Q: How can a small helical protein cover a long, greasy stretch of helices with charged side chains along its edges? That is the problem posed by this site on bacterial GrpE.

The target sequence is: MKENDKEIDDYEATGTDSVDNGEIQEMPEDELARVKAELEAKTKEAAENYDRFLRSSADLENYKKRAEREKIDCIAFANENLLSEILPAIDNFERALSHANSETTLASLEQGVRLIIEQTWGVLKKYGLTEITALGERFDPSVHHAISHEETSDAPVGTVVREFQKGYMLKGRLLRPSMVAVAKEPEEKPAAH

The starting binder, 63 residues long, is: MPSPDESQEELIAELIELMDQAKELLDDILSGDGKGAEELIEAAEELLEKIREFAAKVVEALS

Modelled complex:
Amino acid sequence: MKENDKEIDDYEATGTDSVDNGEIQEMPEDELARVKAELEAKTKEAAENYDRFLRSSADLENYKKRAEREKIDCIAFANENLLSEILPAIDNFERALSHANSETTLASLEQGVRLIIEQTWGVLKKYGLTEITALGERFDPSVHHAISHEETSDAPVGTVVREFQKGYMLKGRLLRPSMVAVAKEPEEKPAAH
Amino acid sequence: MPSPDESQEELIAELIELMDQAKELLDDILSGDGKGAEELIEAAEELLEKIREFAAKVVEALS
């Protein structure tokens, strides 16, 4: 019932473990001291590694929080710039509308509406808005949306023959597809009227 | 939670829709297609109100 049995288990393999004066004594006390020192060293190493892991994990979490804050701030700044660039167009439109109270001022309203369209469009293009070319192109489902088909012999099957609504890309991402009619084969002549 | 990129794209898409309505109003003004000045002014007032509502949305998104 002695604990020696546990201590010696591989135990015969260590031929010098019980040396009287050797670096490793054959007596269990010298072997126990060496194993205990190794255990303490490994325990310390594990604790140090865990502390490094905890620090790295905290650093990563702090970086994530900072990166998210910076992203939010960047978007808020871009939205503020967008607003500040369209406010003059809104002001011009308001001024034109305040004068449009008779037929003699309808030309002023036209000019105001033109200005807001032109100024706002200029701002949108500055933000990376580009138009999708659709009319006359081969139908491309990645940037076009077919809402009808038109029988025609004037264009190849699958050609965009009408554009009902302009599509747009924003910084290379699809914002809105073009809404189009696509050519299809003319139907065979009906048998009767 | 939100993609701040998606929030900006939604605002821009809404602004494009407003500009489509402005183009329609301009076409109506230029065509003279049976609409009187009073009807066109009312349409312009409605468009301006929508644009003001859009501006308020952008301001709210800044806060």

A: The binder lays two helices along the site, with hydrophobic side chains facing the target and salt bridges at the margins. All structures and binding outcomes here are predictions from modeled complexes, not measurements. Each trial makes one substitution in the reference, the best design so far. Residues numbered above 63 always belong to the target.

Q: Binder A44, in the second helix, rests against target F93 and L109. Should I expect A44M to leave binding intact, or change it?

A: Change it, for the worse, by prediction. The variant has no reliable modeled placement, so its contacts are unknown. Methionine may be too long for the space alanine occupies.

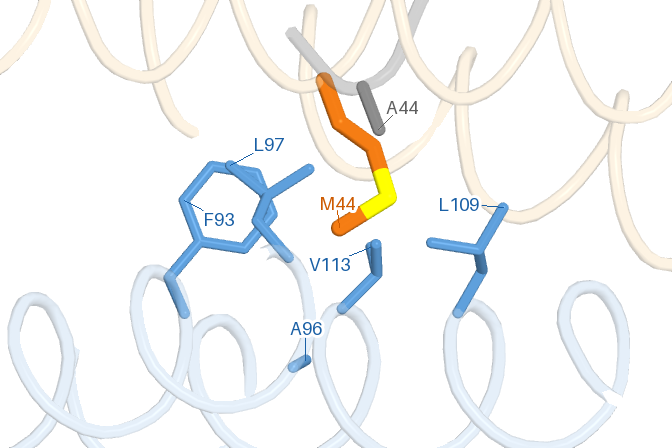
A44M near target F93, L97 and L109, with the old side chain gray, the new one orange and target residues blue. Each close-up shows one of several predicted models, with close polar atoms joined by dashes; only those that persist from model to model count as bonds in the text.

Q: L15, in the first helix, meets target T120 and L124. Is the L15F variant a stronger or weaker binder than the reference?

A: Weaker, the prediction says, and how it sits is uncertain. Phenylalanine is hydrophobic too, so the trouble may be the size and shape of its rigid ring.

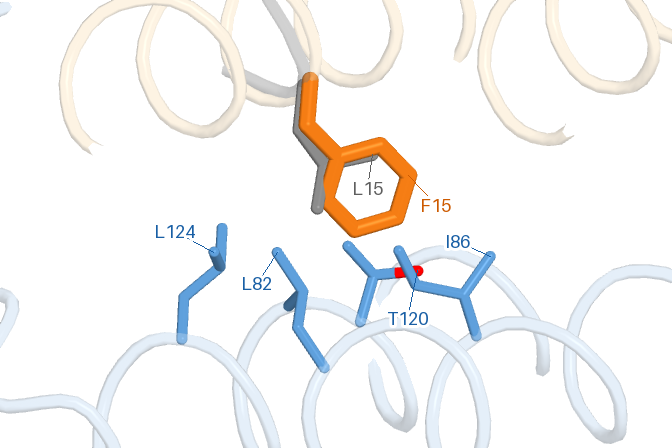
L15F with target L82, I86, T120 and L124.

Q: Nearby, I16 lies against target L129 and Y168. Does binding survive I16D intact?

A: No, predicted binding weakens sharply, and no dependable arrangement emerges. Aspartate probably gives up hydrophobic contact while forcing a charge away from water.

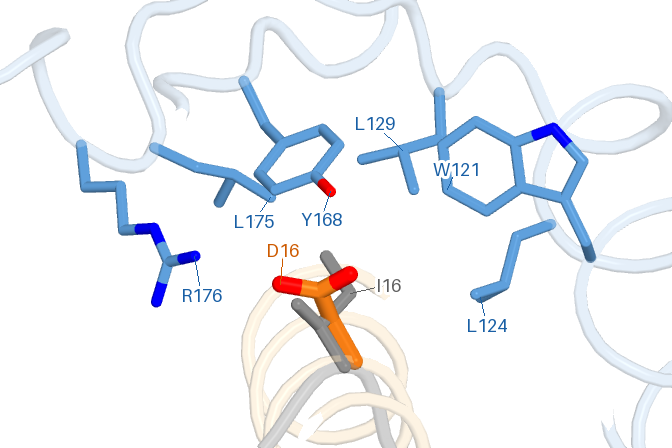
I16D among target L124, L129, Y168 and R176.

Q: E9 touches target L170 and forms a salt bridge with R173. Where does E9W land relative to the reference?

A: On par, as computed. Tryptophan spreads across L170, R173, L174 and L175, while binder L40 loses L106. The broader contact may offset the missing salt bridge. The reference keeps glutamate.

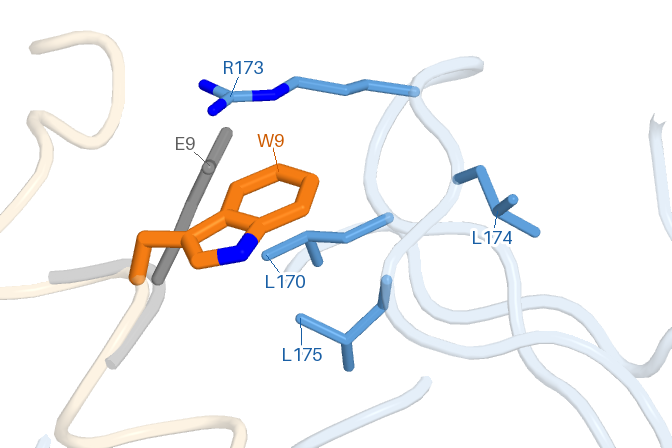
E9W beside target L170, R173, L174 and L175.

Q: Back to L15 and its target neighbors T120 and L124. Is binding preserved in the L15D variant?

A: No, it's predicted to be reduced, with no trustworthy placement. Since both a ring and a small acid do worse, the position seems to need leucine's shape as well as its greasiness.

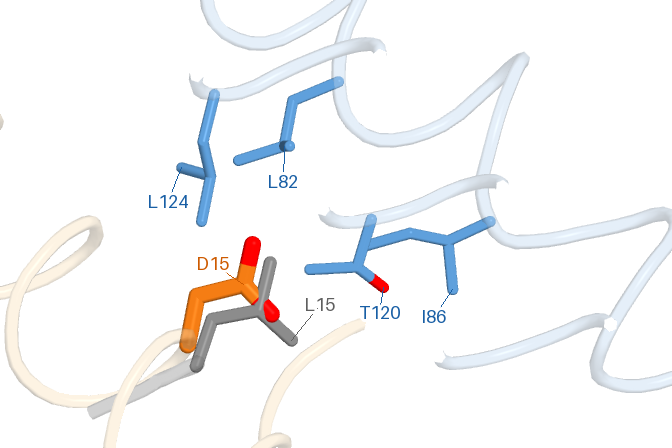
L15D with target L82, I86, T120 and L124.

Q: A61, near the binder's C-terminus, only grazes target N79. Can you tell me whether A61D makes this a weaker binder?

A: Not weaker; stronger, in fact, in the prediction. Aspartate makes no lasting target contact. Elsewhere, binder L11 gains N79, L15 gains I86 and M19 gains I117, while F54 loses I86 and L62 loses N79. The benefit may come from a shift in seating, though the contacts don't show why. A61D joins the reference.

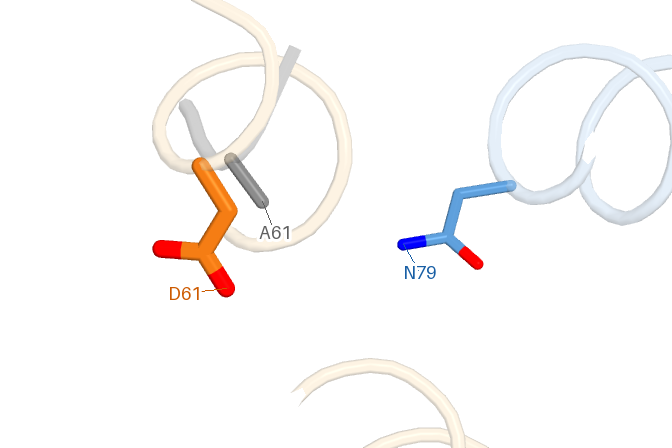
A61D near target N79.

Q: I51, in the second helix, leans on target I90. Should I expect I51F to leave binding intact, or change it?

A: Change it, for the better, and by a large predicted margin. The ring keeps I90 and reaches I116, plausibly filling hydrophobic space that isoleucine leaves open. Binder I12 also gains Y127, and I16 and M19 gain L124, although Q8 and L11 lose N79 and M19 loses I117. The reference now carries A61D and I51F.

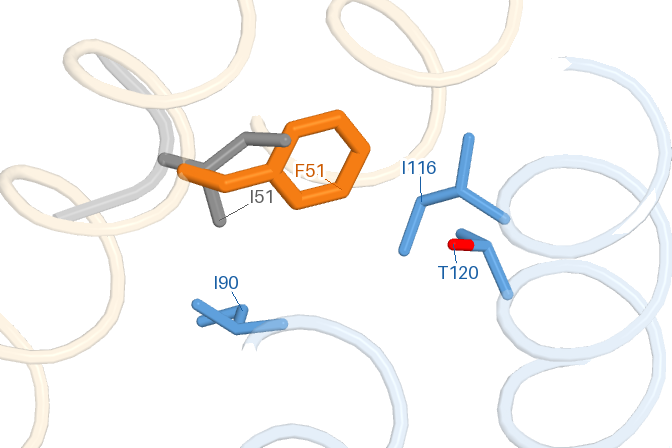
I51F with target I90, I116 and T120.

Q: V58 sits against target N79 and L83. Is V58I a stronger or weaker binder than this reference?

A: Neither; it's modeled as about on par. Isoleucine keeps those neighbors and adds L82, while binder L62 loses N79, perhaps an even trade. Valine stays.

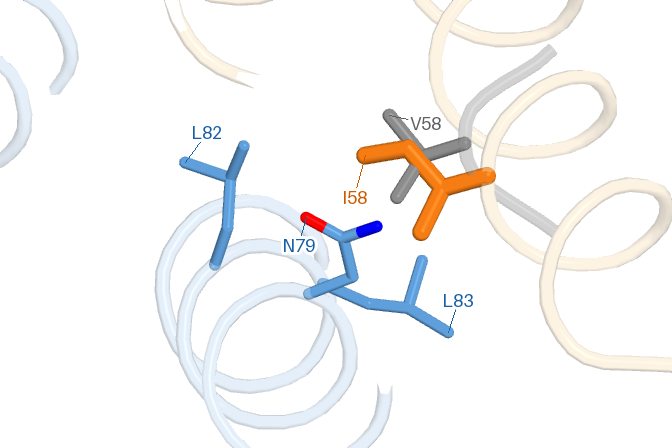
V58I beside target N79, L82 and L83.

Q: E9 still pairs with target R173. Does binding survive E9D intact?

A: Yes, it's expected to remain intact. The shorter acid keeps the salt bridge and touches L175. Given the similar result with tryptophan, this edge position seems to accept quite different chemistries. The reference is unchanged.

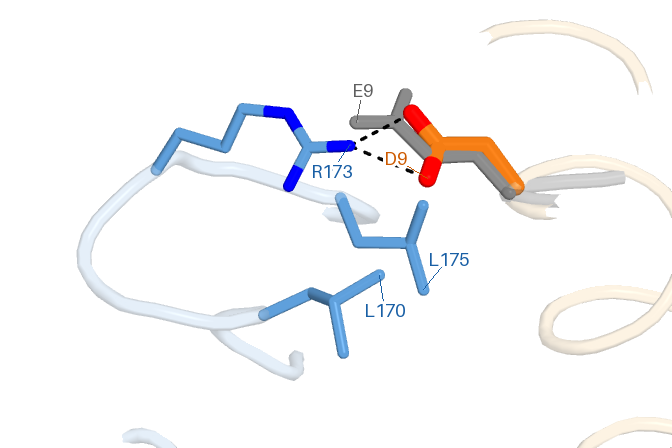
E9D near target L170, R173 and L175.

Q: I41 now just brushes target A100 and L109. Where does I41V land relative to the reference?

A: On par in the prediction, so it isn't adopted. Valine skims the same residues and N101, and binder A37 gains L106. With such light contact, trimming the side chain probably costs little.

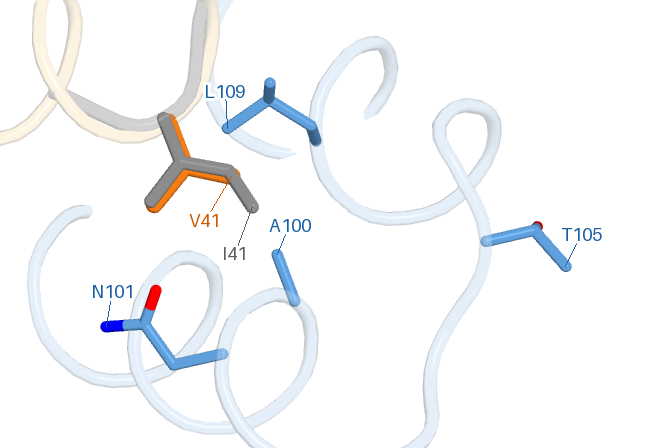
I41V near target A100, N101, T105 and L109.

Q: Returning to V58, against target N79 and L83, is binding preserved in V58F?

A: Yes, computed binding is essentially preserved. The ring has the same partners. Binder L11 gains N79 and A37 gains L106, but I12 loses Y127, and L62 loses A76 and N79. As with isoleucine, extra bulk appears to redistribute contact without a net benefit, and valine remains.

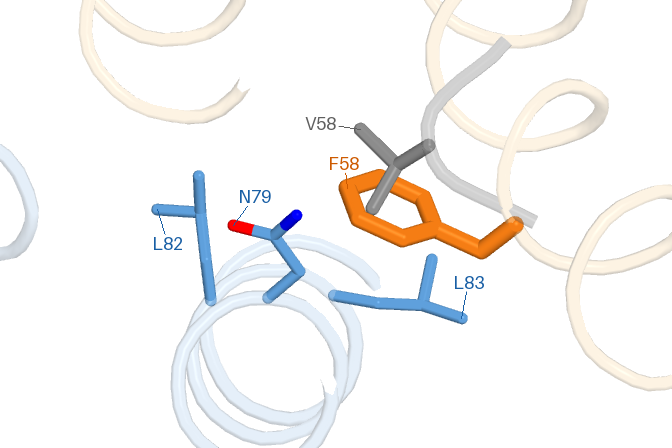
V58F beside target N79, L82 and L83.

Q: A37, early in the second helix, has only a glancing contact with target L106. I wonder whether A37L makes this a weaker binder.

A: Not weaker, just equivalent, as modeled. Leucine settles against T105 and L106, and binder Q8 regains a hydrogen bond to N79. These additions bring no evident gain, perhaps because the position is peripheral. The reference keeps alanine.

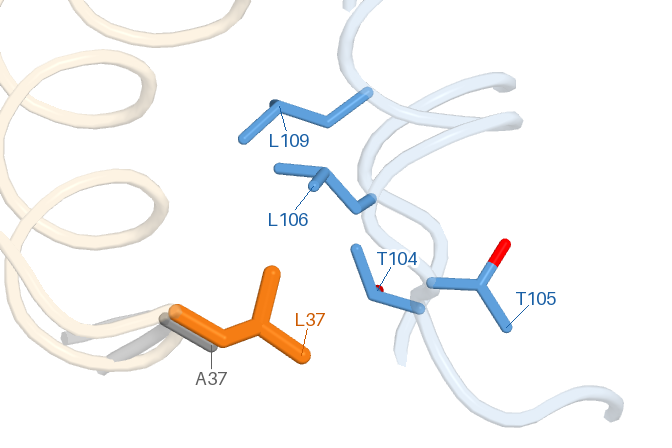
A37L with target T104, T105, L106 and L109.

Q: A55 is just within reach of target L83, L87 and I90. Should I expect A55L to leave binding intact, or change it?

A: Change it, for the worse, according to the prediction. Leucine does engage those residues, and binder E45 gains L97, but I29 loses V113. The larger side chain may prop the helices away from their preferred fit, even though its chemistry suits its neighbors.

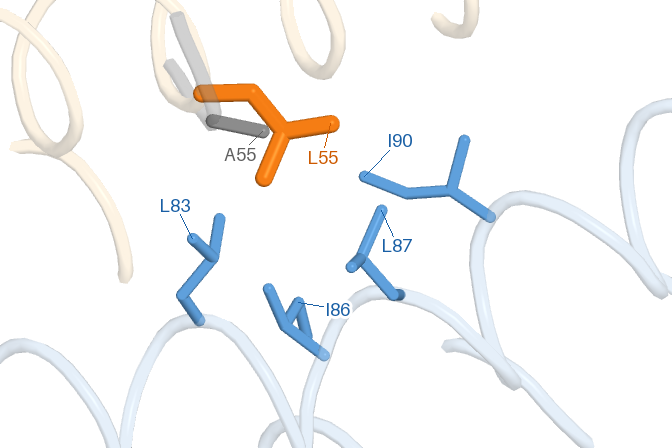
A55L facing target L83, I86, L87 and I90.

Q: P4, at the start of the first helix, contacts target I75. Is P4F a stronger or weaker binder than the reference?

A: Weaker, as computed. Phenylalanine touches C74 and A78 as well as I75, so the contacts don't explain the decline. Proline often suits the beginning of a helix, and losing that rigidity may matter.

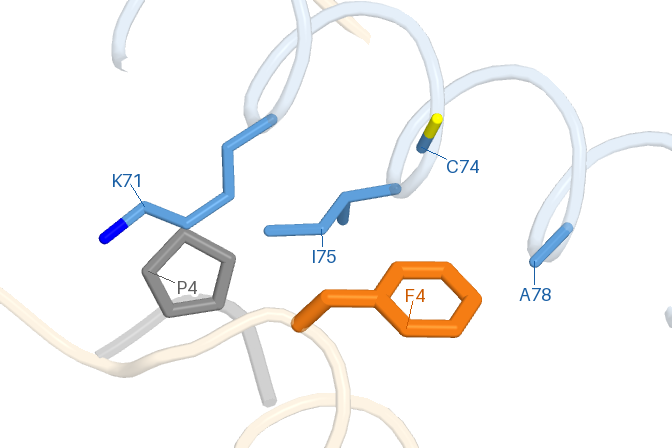
P4F with target K71, C74, I75 and A78, the old binder laid onto the new pose.

Q: L25, in the first helix, rests on target V113. Does binding survive L25I intact?

A: Yes, it's predicted to be intact. Isoleucine scarcely reaches V113; binder I29 loses V113 and L30 loses E110, while A37 gains L106. This region seems to tolerate some loosening, but the reference retains leucine.

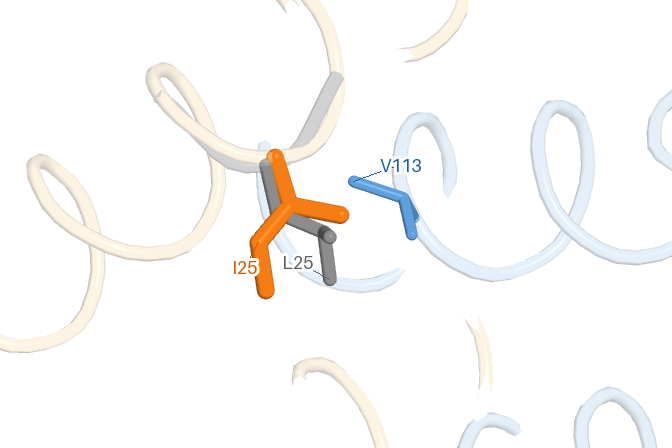
L25I beside target V113.

Q: L62, at the end of the second helix, lies across target A76, N79 and E80. Where does L62M land relative to the reference?

A: On par, by prediction, and it isn't carried forward. Methionine keeps N79 and E80 but lets go of A76. A flexible side chain of similar size probably serves about as well on this partly polar edge.

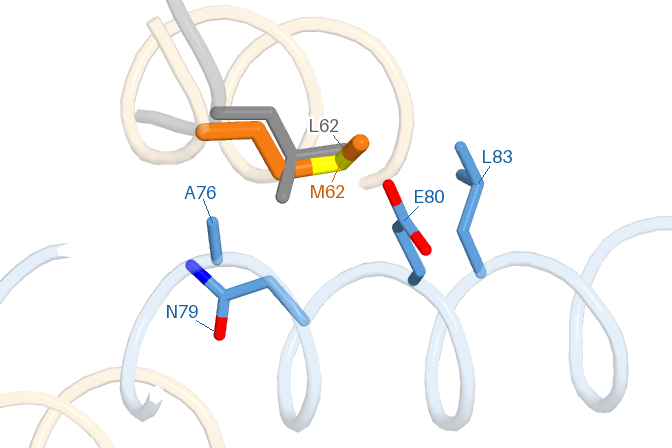
L62M near target A76, N79, E80 and L83.

Q: Which design is best overall?

A: The one carrying A61D and I51F, which is predicted to bind far better than the start and has a confidently modeled interface.

Its sequence is: MPSPDESQEELIAELIELMDQAKELLDDILSGDGKGAEELIEAAEELLEKFREFAAKVVEDLS

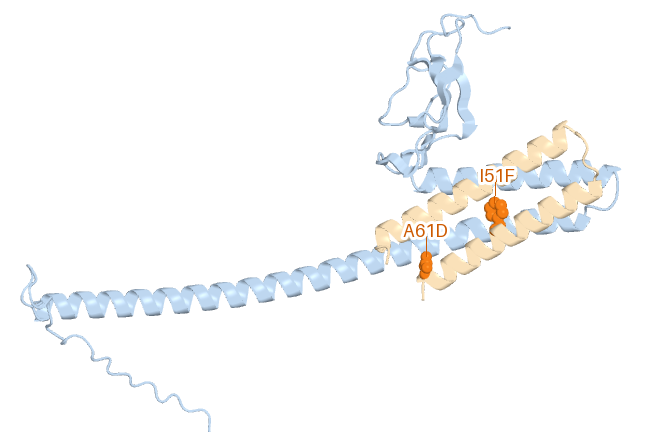
The final complex, with the target pale blue, the binder pale orange and the side chains changed by A61D and I51F as orange spheres.

Q: What does this target want from a binder?

A: The predictions favor a closely fitted hydrophobic face. On the binder's first helix, that means leucine at 15 against target I86, T120 and L124, and a hydrophobe such as isoleucine at 16 against L124, L129 and Y168. On the second, they favor phenylalanine at 51, reaching I90 and I116. Binder I12, M19, L26, I29, L47 and L48 extend this face, though none is varied here.

At the margins, the model pairs binder D5 with target K71, E9 with R173, E17 and D20 with R176, and R52 with E94. Only the E9 bridge is tested, and tryptophan can stand in for it. Aspartate is favored over alanine at binder position 61, apparently indirectly, while 25, 37, 41, 58 and 62 tolerate the hydrophobic alternatives tried.

The predictions argue against aspartate at 15 or 16, phenylalanine at 4 or 15, and enlarging A44 to methionine or A55 to leucine. Added bulk seems to help only where the target has hydrophobic space to receive it.